# Side-chain swaps in an antibody against a rubredoxin-like protein

The surface this antibody covers, on a bacterial rubredoxin-like domain-containing protein, runs from short strands across loops to one face of a helix. It mixes acidic side chains and histidines with exposed tyrosines and a hydrophobic patch of isoleucine and phenylalanine.

Target sequence: MWYCRVCGLEYDYSPWGGDERTPDHSICECCGIEFGYEDHTISSTRNYRQQWLSAGSKWFDPKRRPNNWDVSSQLGQVPISYR

The binder is an antibody Fv, made of paired heavy-chain and light-chain variable domains.

Starting sequences: VH: EVQLVESGGGLIQPGGSLRLSCAASGLTLEFNPISWVRQAPGKGLEWVSVIPDEGSTYYADSVKGRFTISRDNSKNTLYLQMNSLRAEDTAVYYCARPSQVRNSWGQGTLVTVSS VL: DIQMTQSPSSLSASVGDRVTITCQASQDIGRKLNWYQQKPGKAPKLLIYDASKLHTGVPSRFSGSGSGTDFTFTISSLQPEDIATYYCQQKSGYRRTFGQGTRLEIK

Folding the sequences together gives this model.
């Protein structure tokens, strides 16, 4: 299992490829980043996360938000190096 | 609100040089990469260049070797140095977020390359 | 660069018609393709991302499908406000390319 570096959303494929250096440039349905851009560096990842949390942690695609979704639980899935 | 303001366009002869600027407010370019996109009069959109970080620059084949993208984080400004300009470089040049998900485009700056 | 060949270049249709626009990539790009709408004097607007996902706020008459090299954009029932130029954009890397555009007009 793989996780968005910003928000911790679970993916069944790696958004950064098997080498973690080849982003697929899809858009995270939760936080709205494009893989390879806002999450390119640790600093940009943390900066975007803070902005996203300050704006109320809204889903980019609200139709895909699970019932009983909890942002704190999802953030626990963020890879340790990107926290 | 995000604002992107391009400047530096004008009329230039073939072989000449121009430097375009994109001043950003409401968005920190160091953490939020943006790109250059151009549109020739009456033509479609053409992606030009992006700088995701200072060690990584990418260019369309049509401009590689002639254009250089850079960013000044202290001024929160993106630059496009355009050298060896050709008539086919005539276009409105926009700075824009890569996928335009947040509708952040500048107003554009016109570059005309003509004898 | 990956070449994006968009068809048709222009199209005229009546209100209520089903409109189909295609885009072909010169190599396999998976599902890494966006569709944009641009009205004159306006910035492009994202309609479909990642080949088939409808951006929030976009009417459900718009849809996209495809993967690999062949992609289709569809308006199920054309409305007067859909007059615009439509572009596909591949995003399989940092080097992005657009199709040449499809101008859509209402008869």
């Amino acid at each position: 299992m793989w996780y968005c570096r910003v928000c911790g959303l679970e993916y069944d494929y790696s958004p950064w490829g098997g080498d973690e250096r080849t982003p697929d440039h899809s858009i995270c349905e939760c936080c709205g980043i494009e893989f390879g851009y806002e999450d390119h560096t640790i600093s940009s990842t943390r900066n975007y996360r803070q902005q996203w949390l300050s704006a109320g942690s809204k889903w980019f695609d609200p139709k895909r938000r699970p019932n009983n979704w909890d942002v704190s639980s999802q953030l626990g899935q963020v890879p340790i190096s990107y926290r | 609100e995000v604002q992107l303001v391009e400047s530096g366009g004008g009329l230039i002869q073939p072989g000449g040089s121009l430097r375009l600027s994109c001043a950003a407010s409401g968005l920190t370019l160091e953490f939020n990469p943006i790109s250059w996109v151009r549109q020739a009069p009456g033509k479609g959109l053409e992606w030009v260049s992006v700088i995701p970080d200072e060690g990584s620059t990418y260019y369309a084949d049509s401009v590689k070797g002639r254009f250089t993208i850079s960013r000044d984080n202290s001024k929160n400004t993106l630059y496009l140095q355009m050298n060896s300009l050709r008539a086919e470089d005539t276009a409105v040049y926009y700075c824009a977020r890569p996928s335009q998900v947040r509708n952040s485009w500048g107003q554009g700056t016109l570059v005309t390359v003509s004898s | 660069d990956i070449q994006m060949t968009q068809s048709p270049s222009s199209l005229s249709a009546s209100v209520g018609d089903r409109v189909t626009i295609t885009c072909q990539a010169s190599q396999d790009i998976g599902r890494k393709l966006n569709w944009y709408q641009q009205k004159p004097g306006k910035a492009p607007k994202l309609l479909i991302y990642d080949a088939s996902k409808l951006h929030t706020g976009v009417p459900s008459r718009f849809s996209g499908s495809g993967s690999g090299t062949d992609f289709t954009f569809t308006i199920s029932s054309l409305q007067p406000e859909d007059i615009a130029t439509y572009y596909c954009q591949q995003k399989s890397g940092y080097r992005r390319t657009f199709g040449q555009g499809t101008r859509l007009e209402i008869k």

Numbering runs sequentially along each chain and follows no antibody scheme. All structures and binding effects described here are computed predictions, and none has been measured. Each design is compared with the parent sequence, meaning the best one so far, and its swaps carry forward only if it ranks higher.

## Design 1: light-chain Thr56 to Leu

What happens when leucine replaces a small polar residue in CDR-L2?

Result: The design ranks about the same, and the parent sequence stays. Threonine hydrogen-bonds to the backbone of target Phe60 and rests against target Pro62, while leucine finds no lasting contact. Those interactions appear to contribute little.

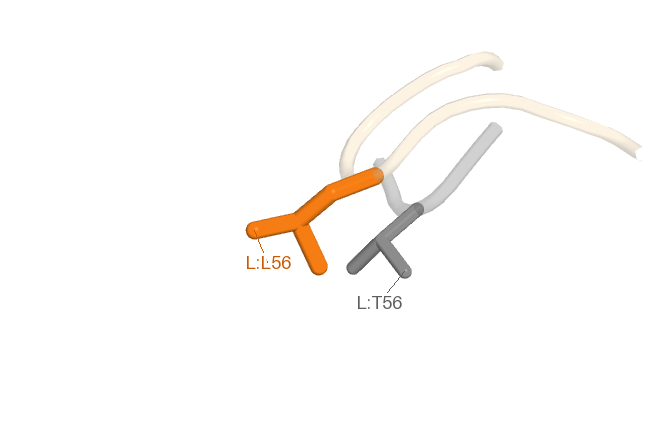
Light-chain Thr56 to Leu, with the old binder overlaid on the new pose, the old side chain gray and the new one orange; target residues, blue in other close-ups, are too distant to be drawn. These views use one predicted model apiece and draw its polar contacts as dashes; some don't hold up in repeat predictions, and the text doesn't count them.

## Design 2: light-chain Gly93 to Lys

Does a long, positive side chain at this CDR-L3 position matter?

Result: Predicted binding is essentially unchanged, so glycine remains. Both residues only graze target His25, and the added charge gains no partner on the target.

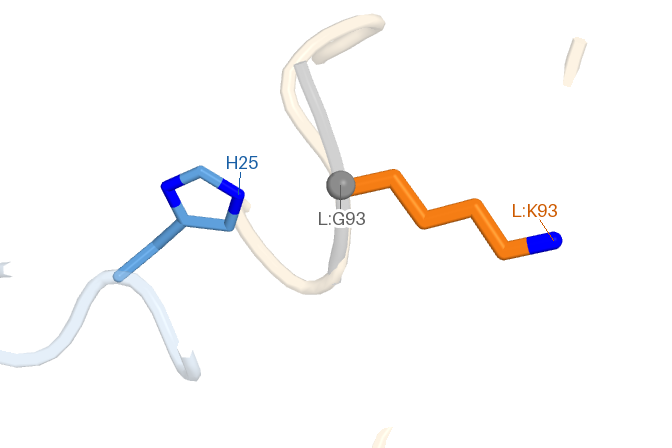
Light-chain Gly93 to Lys, beside target His25.

## Design 3: heavy-chain Pro33 to Arg, light-chain Gly93 to Trp

How do larger residues fare in CDR-H1 and CDR-L3 together?

Result: This is a poorer predicted binder. Heavy-chain Pro33 lies against target Tyr37 in the parent sequence, but the variant cannot be placed reliably on the target. Crowding is a possible cause, though neither swap can be singled out.

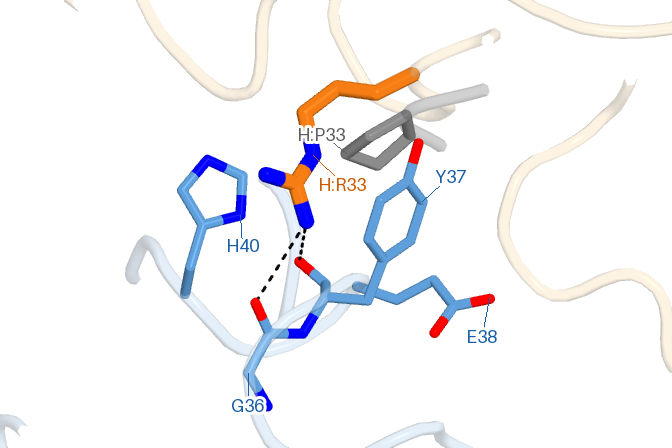
Heavy-chain Pro33 to Arg, with target Gly36, Tyr37, Glu38 and His40.

## Design 4: heavy-chain Phe31 to Arg

What comes of trading an aromatic ring in CDR-H1 for a positive charge?

Result: The design ranks lower. Phenylalanine sits on the target helix against Ser43, Ser44 and Asn47. With arginine the pose is uncertain, perhaps because a flexible, charged chain cannot replace the ring's flat surface.

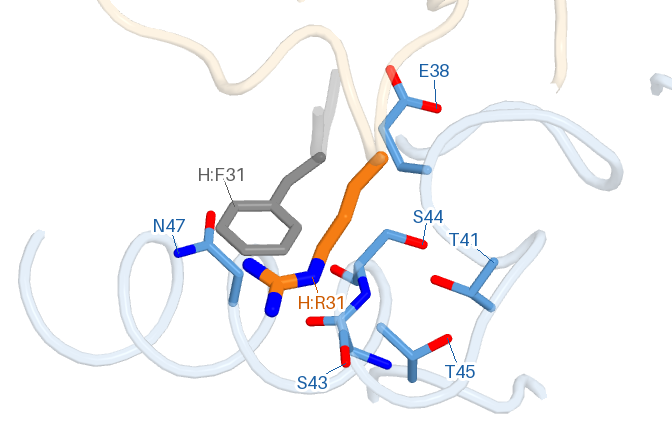
Heavy-chain Phe31 to Arg, overlaid on the earlier pose, near target Ser43, Ser44 and Asn47.

## Design 5: heavy-chain Phe31 to Thr

And what does small, uncharged threonine do in the same place?

Result: It too is predicted to bind worse. Again no dependable pose emerges. Since two quite different replacements both fall short, losing the ring's fit against the helix is the likeliest shared cause.

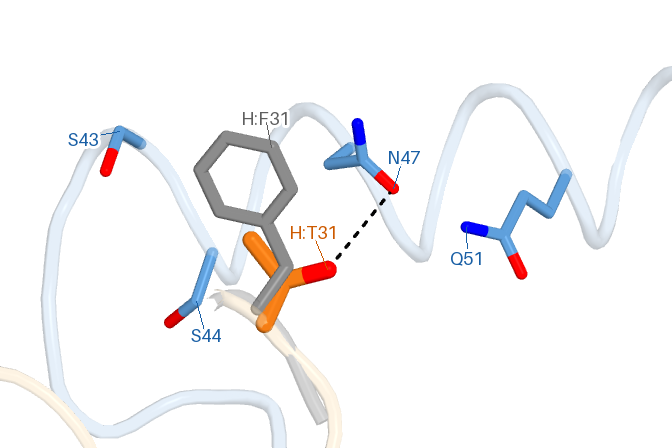
Heavy-chain Phe31 to Thr, with target Ser43, Ser44, Asn47 and Gln51.

## Design 6: heavy-chain Pro98 to Leu, light-chain Lys53 to Arg

What follows from replacing a CDR-H3 proline while exchanging positive residues in CDR-L2?

Result: The design ranks higher and becomes the parent sequence. Light-chain Arg53 keeps lysine's salt bridge to target Glu29, while heavy-chain Leu98 only brushes target Tyr37, where proline packs.

The pose also shifts. Heavy-chain Gln100 settles against target Ile27 and Glu34, and heavy-chain Ser99 trades its hydrogen bond to target Glu34 for packing on Tyr37. Light-chain Asp50 and His55 let go of target Ser26 and Phe60, respectively. Removing proline may free the loop to reseat, but the swaps are not tested separately.

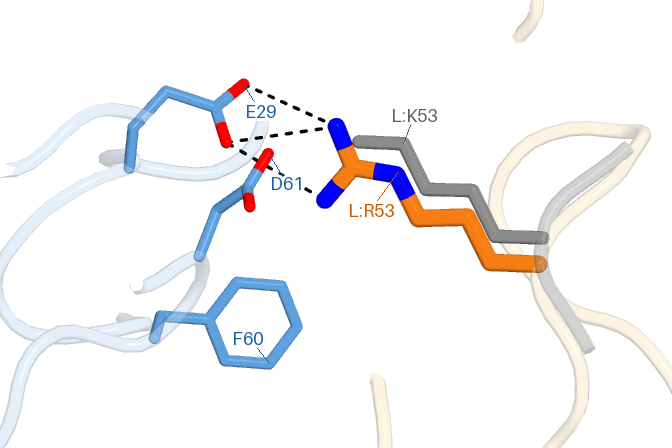
Light-chain Lys53 to Arg, with the old binder overlaid on the new pose, near target Glu29, Phe60 and Asp61.

## Design 7: light-chain Arg53 to Glu

How does the interface respond to reversing this CDR-L2 charge?

Result: The variant is a poorer predicted binder. The salt bridge to target Glu29 disappears, and the new glutamate holds no steady contact. Some packing on target Ser26, Glu34 and His40 goes too. Lysine and arginine both pair with target Glu29, which suggests this position needs a positive charge.

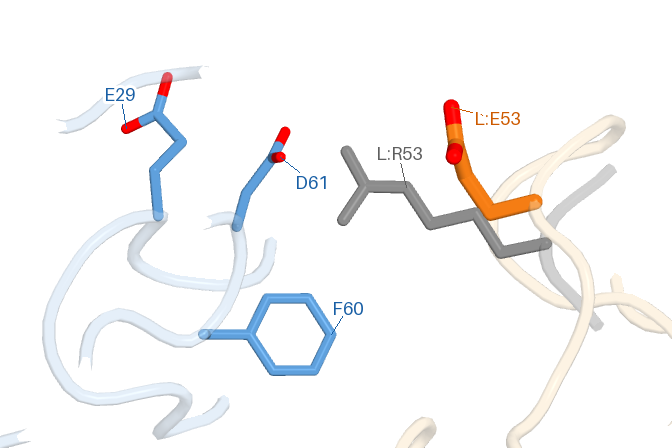
Light-chain Arg53 to Glu, with target Glu29, Phe60 and Asp61.

## Design 8: heavy-chain Gln100 to Ile, light-chain Tyr49 to Asp

What if CDR-H3 gains a hydrophobic residue and the light-chain framework an acid?

Result: The pair ranks lower. Isoleucine keeps glutamine's contact with target Ile27 but exchanges Glu34 for Phe60. Light-chain Tyr49 covers target Ile27 and Phe60, whereas aspartate scarcely reaches Ile27. Heavy-chain Arg102 also loses its salt bridge to target Glu38. An acid probably suits the hydrophobic patch poorly, although either swap could be responsible.

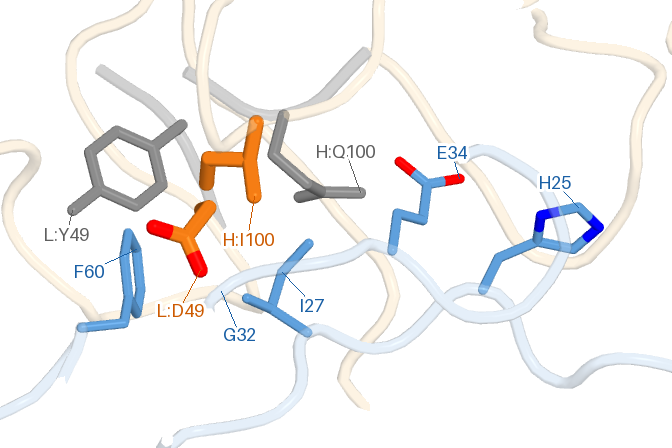
Heavy-chain Gln100 to Ile and light-chain Tyr49 to Asp, around target Ile27, Glu34 and Phe60.

## Design 9: light-chain Lys32 to Tyr and Tyr94 to Glu

What is the effect of adding a tyrosine to CDR-L1 and removing one from CDR-L3?

Result: The design is predicted to bind worse. Light-chain Tyr32 contacts target Asp24 but lacks lysine's packing on His25 and Ser26. Light-chain Tyr94 nestles among target Pro23, His25, Gly36 and His40, hydrogen-bonding to His40 and the Gly36 backbone, and glutamate keeps none of this. That looks like the greater loss, though it is not isolated.

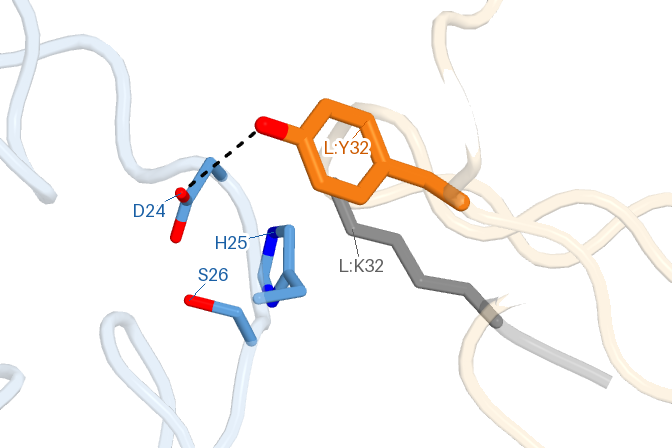
Light-chain Lys32 to Tyr, with target Asp24, His25 and Ser26.

## Design 10: heavy-chain Gly55 to Glu, light-chain Ser92 to Asp

Do acids in CDR-H2 and CDR-L3 alter the ranking?

Result: Together they make a poorer predicted binder. Neither residue at heavy-chain position 55 engages the target steadily. Light-chain Ser92 skims target Asp24 and His25, and aspartate only His25. Nearby, light-chain Lys32 and Tyr94 lose target Ser26 and Pro23, respectively. Repulsion from the acidic surface is plausible, but the contacts do not establish it.

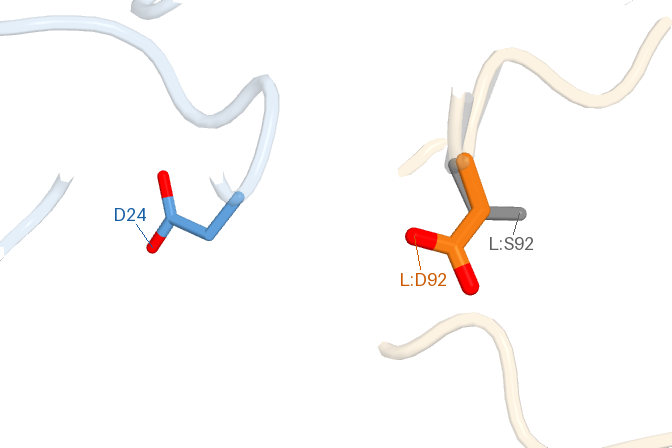
Light-chain Ser92 to Asp, beside target Asp24.

## Design 11: light-chain Lys91 to Ser

How does a short, neutral residue compare with lysine in CDR-L3?

Result: The serine design is predicted to bind better, and the swap carries forward. In the parent sequence, lysine makes only glancing contact with target His25 and Glu34, and serine just grazes His25. Heavy-chain Arg102 gains packing on target Glu38, while light-chain contacts with the target's Asp24 backbone and Ile27 drop away. These changes do not clearly explain the gain, though serine may avoid the cost of burying a poorly paired charge.

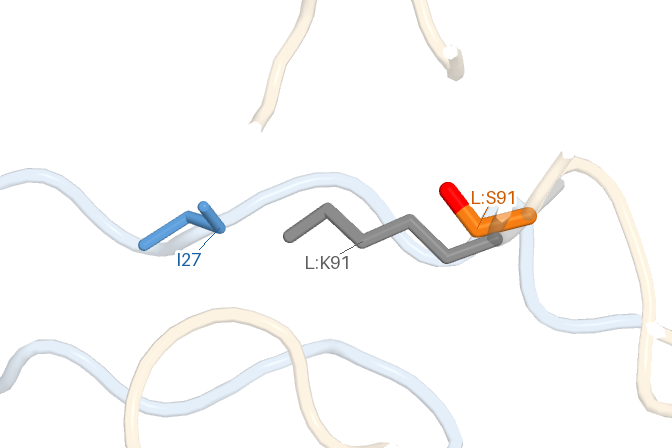
Light-chain Lys91 to Ser, with target Ile27.

## Design 12: heavy-chain Ser99 to Asp, light-chain Asp50 to Leu

What happens when CDR-H3 gains an acid and CDR-L2 gives one up?

Result: This combination ranks lower. Light-chain Leu50 packs against target Ile27, which aspartate hardly reaches. Heavy-chain Asp99 keeps serine's contact with target Tyr37 but sits close to the target's negative Glu34 and Glu38, and neighboring heavy-chain Gln100 loses its packing. Repulsion may outweigh the gains, which include a salt bridge from heavy-chain Arg97 to target Glu38, but neither swap is tried alone.

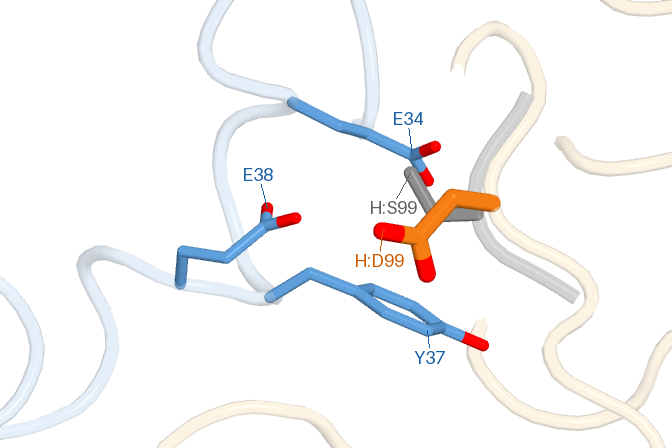
Heavy-chain Ser99 to Asp, among target Glu34, Tyr37 and Glu38.

## Design 13: heavy-chain Arg102 to Asn

What changes with a neutral amide at this CDR-H3 position?

Result: Asparagine gives a poorer predicted binder. Arginine forms a salt bridge with target Glu38, packs against it and Tyr48, and hydrogen-bonds to target Tyr48 and the Gly32 backbone. Asparagine only hydrogen-bonds to target Glu38, so both reach and charge seem to matter.

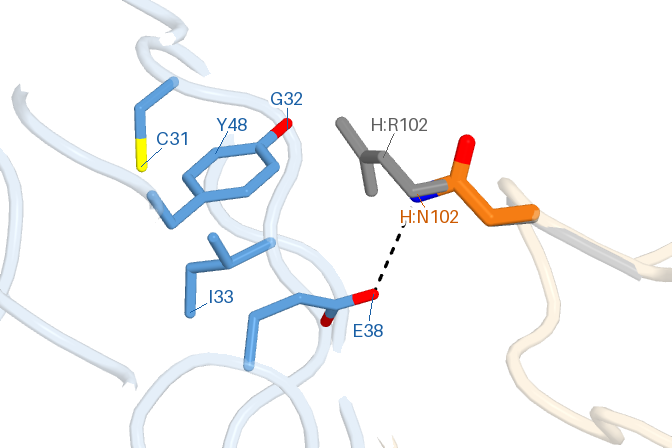
Heavy-chain Arg102 to Asn, with target Gly32, Glu38 and Tyr48.

## Design 14: heavy-chain Pro33 to Asp

How does aspartate fare in place of the CDR-H1 proline?

Result: The design is predicted to bind worse. Both residues lie against target Tyr37. Heavy-chain Arg102 loses packing on target Glu38, while light-chain Lys32 regains a hydrogen bond to the target's Asp24 backbone. The contacts leave the cause unclear, but lost rigidity or added negative charge could contribute.

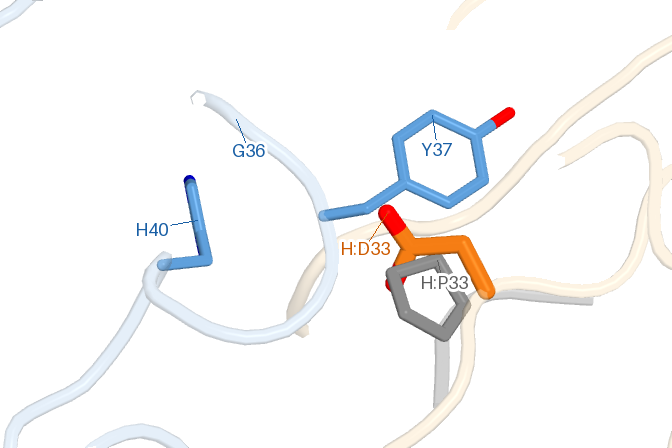
Heavy-chain Pro33 to Asp, with target Gly36, Tyr37 and His40.

## Design 15: heavy-chain Pro52 to Leu

What does leucine do in place of the CDR-H2 proline?

Result: This is a better predicted binder, and it becomes the parent sequence. Both residues touch target His40 only lightly, so the benefit is probably indirect. Heavy-chain Asn32 now packs on target Glu38, the heavy-chain Pro33 backbone hydrogen-bonds to target Tyr37, and heavy-chain Asp53 bonds to the target's His40 backbone. A less constrained loop may let these neighbors settle. In exchange, heavy-chain Arg102 loses its hydrogen bonds to target Gly32 and Tyr48, and light-chain Tyr94 leaves target Pro23.

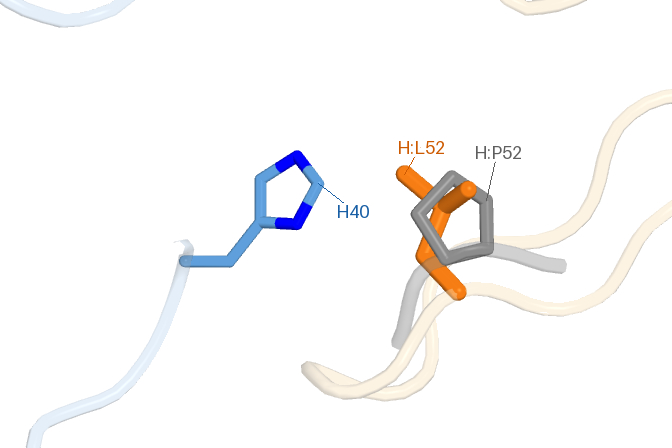
Heavy-chain Pro52 to Leu, beside target His40.

## Design 16: heavy-chain Ser99 to Pro, light-chain Lys32 to Tyr

What comes of pairing a proline in CDR-H3 with a tyrosine in CDR-L1?

Result: The design ranks far lower. Proline still packs on target Tyr37 but loses serine's backbone hydrogen bond to it, consistent with proline having no backbone NH. Heavy-chain Asn32, Arg97 and Gln100 also lose contacts, although heavy-chain Arg102 and light-chain Tyr94 recover hydrogen bonds. Light-chain Tyr32 retains packing on target His25 and Ser26 and adds a bond to the Asp24 backbone. Proline is a natural suspect, but both designs containing this tyrosine rank lower, so it may contribute too.

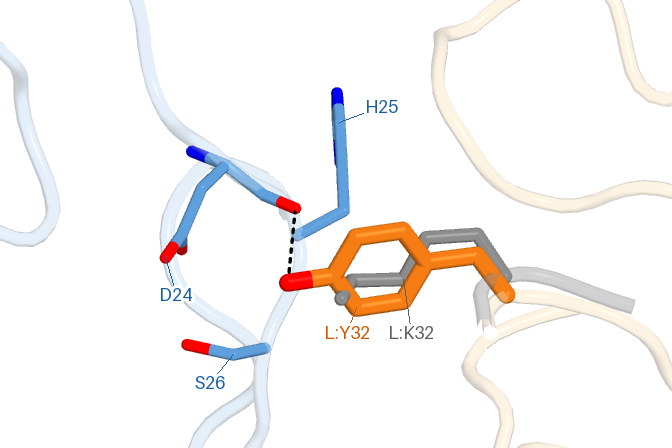
Light-chain Lys32 to Tyr, near target Asp24, His25 and Ser26.

## The highest-ranked sequence

Design 15 is the best overall and is predicted to bind far better than the start. It carries heavy-chain Pro52 to Leu and Pro98 to Leu, with light-chain Lys53 to Arg and Lys91 to Ser, and its interface is modelled with confidence.

Final sequences: VH: EVQLVESGGGLIQPGGSLRLSCAASGLTLEFNPISWVRQAPGKGLEWVSVILDEGSTYYADSVKGRFTISRDNSKNTLYLQMNSLRAEDTAVYYCARLSQVRNSWGQGTLVTVSS VL: DIQMTQSPSSLSASVGDRVTITCQASQDIGRKLNWYQQKPGKAPKLLIYDASRLHTGVPSRFSGSGSGTDFTFTISSLQPEDIATYYCQQSSGYRRTFGQGTRLEIK

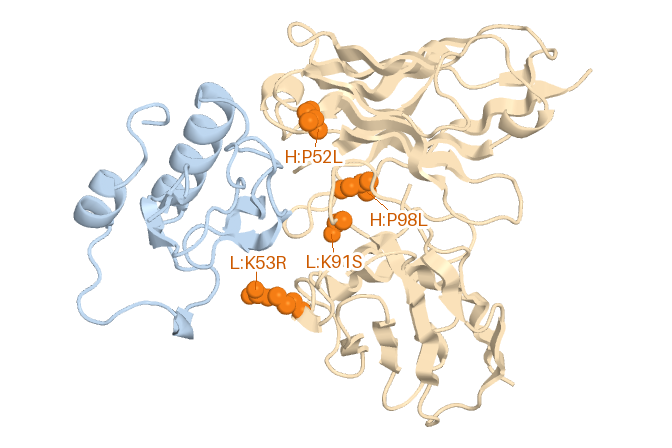
The final complex, with the target pale blue, the binder pale orange and side chains that differ from the start as orange spheres.

## What this target wants from a binder

The predictions favor a close fit around target Tyr37, supplied by heavy-chain Pro33 and residues 97 to 99 through packing and backbone hydrogen bonds. Around it, they favor positive side chains that reach an acid: heavy-chain Arg97 and Arg102 at target Glu38, and light-chain Arg96 at target Glu34. Arginine also outranks glutamate at light-chain position 53, although its salt bridge is not among the final contacts.

Aromatic and hydrophobic residues carry much of the remaining modelled interface. Heavy-chain Phe31 covers the helix, light-chain Tyr94 meets target His25 and His40, and light-chain Tyr49 joins heavy-chain Val101 on target Ile27 and Phe60. The polar heavy-chain residues Asp53 and Gln100 add hydrogen bonds to target His40 and Glu34, respectively.

Where direct contact is slight, the predictions prefer serine to lysine at light-chain position 91 and leucine to proline at heavy-chain position 52. They argue against removing the contacting rings, shortening heavy-chain Arg102 or, less certainly, placing proline at heavy-chain position 99. Most consistently, they disfavor new acids facing this acidic surface: every design that introduces aspartate or glutamate, alone or with another swap, ranks lower.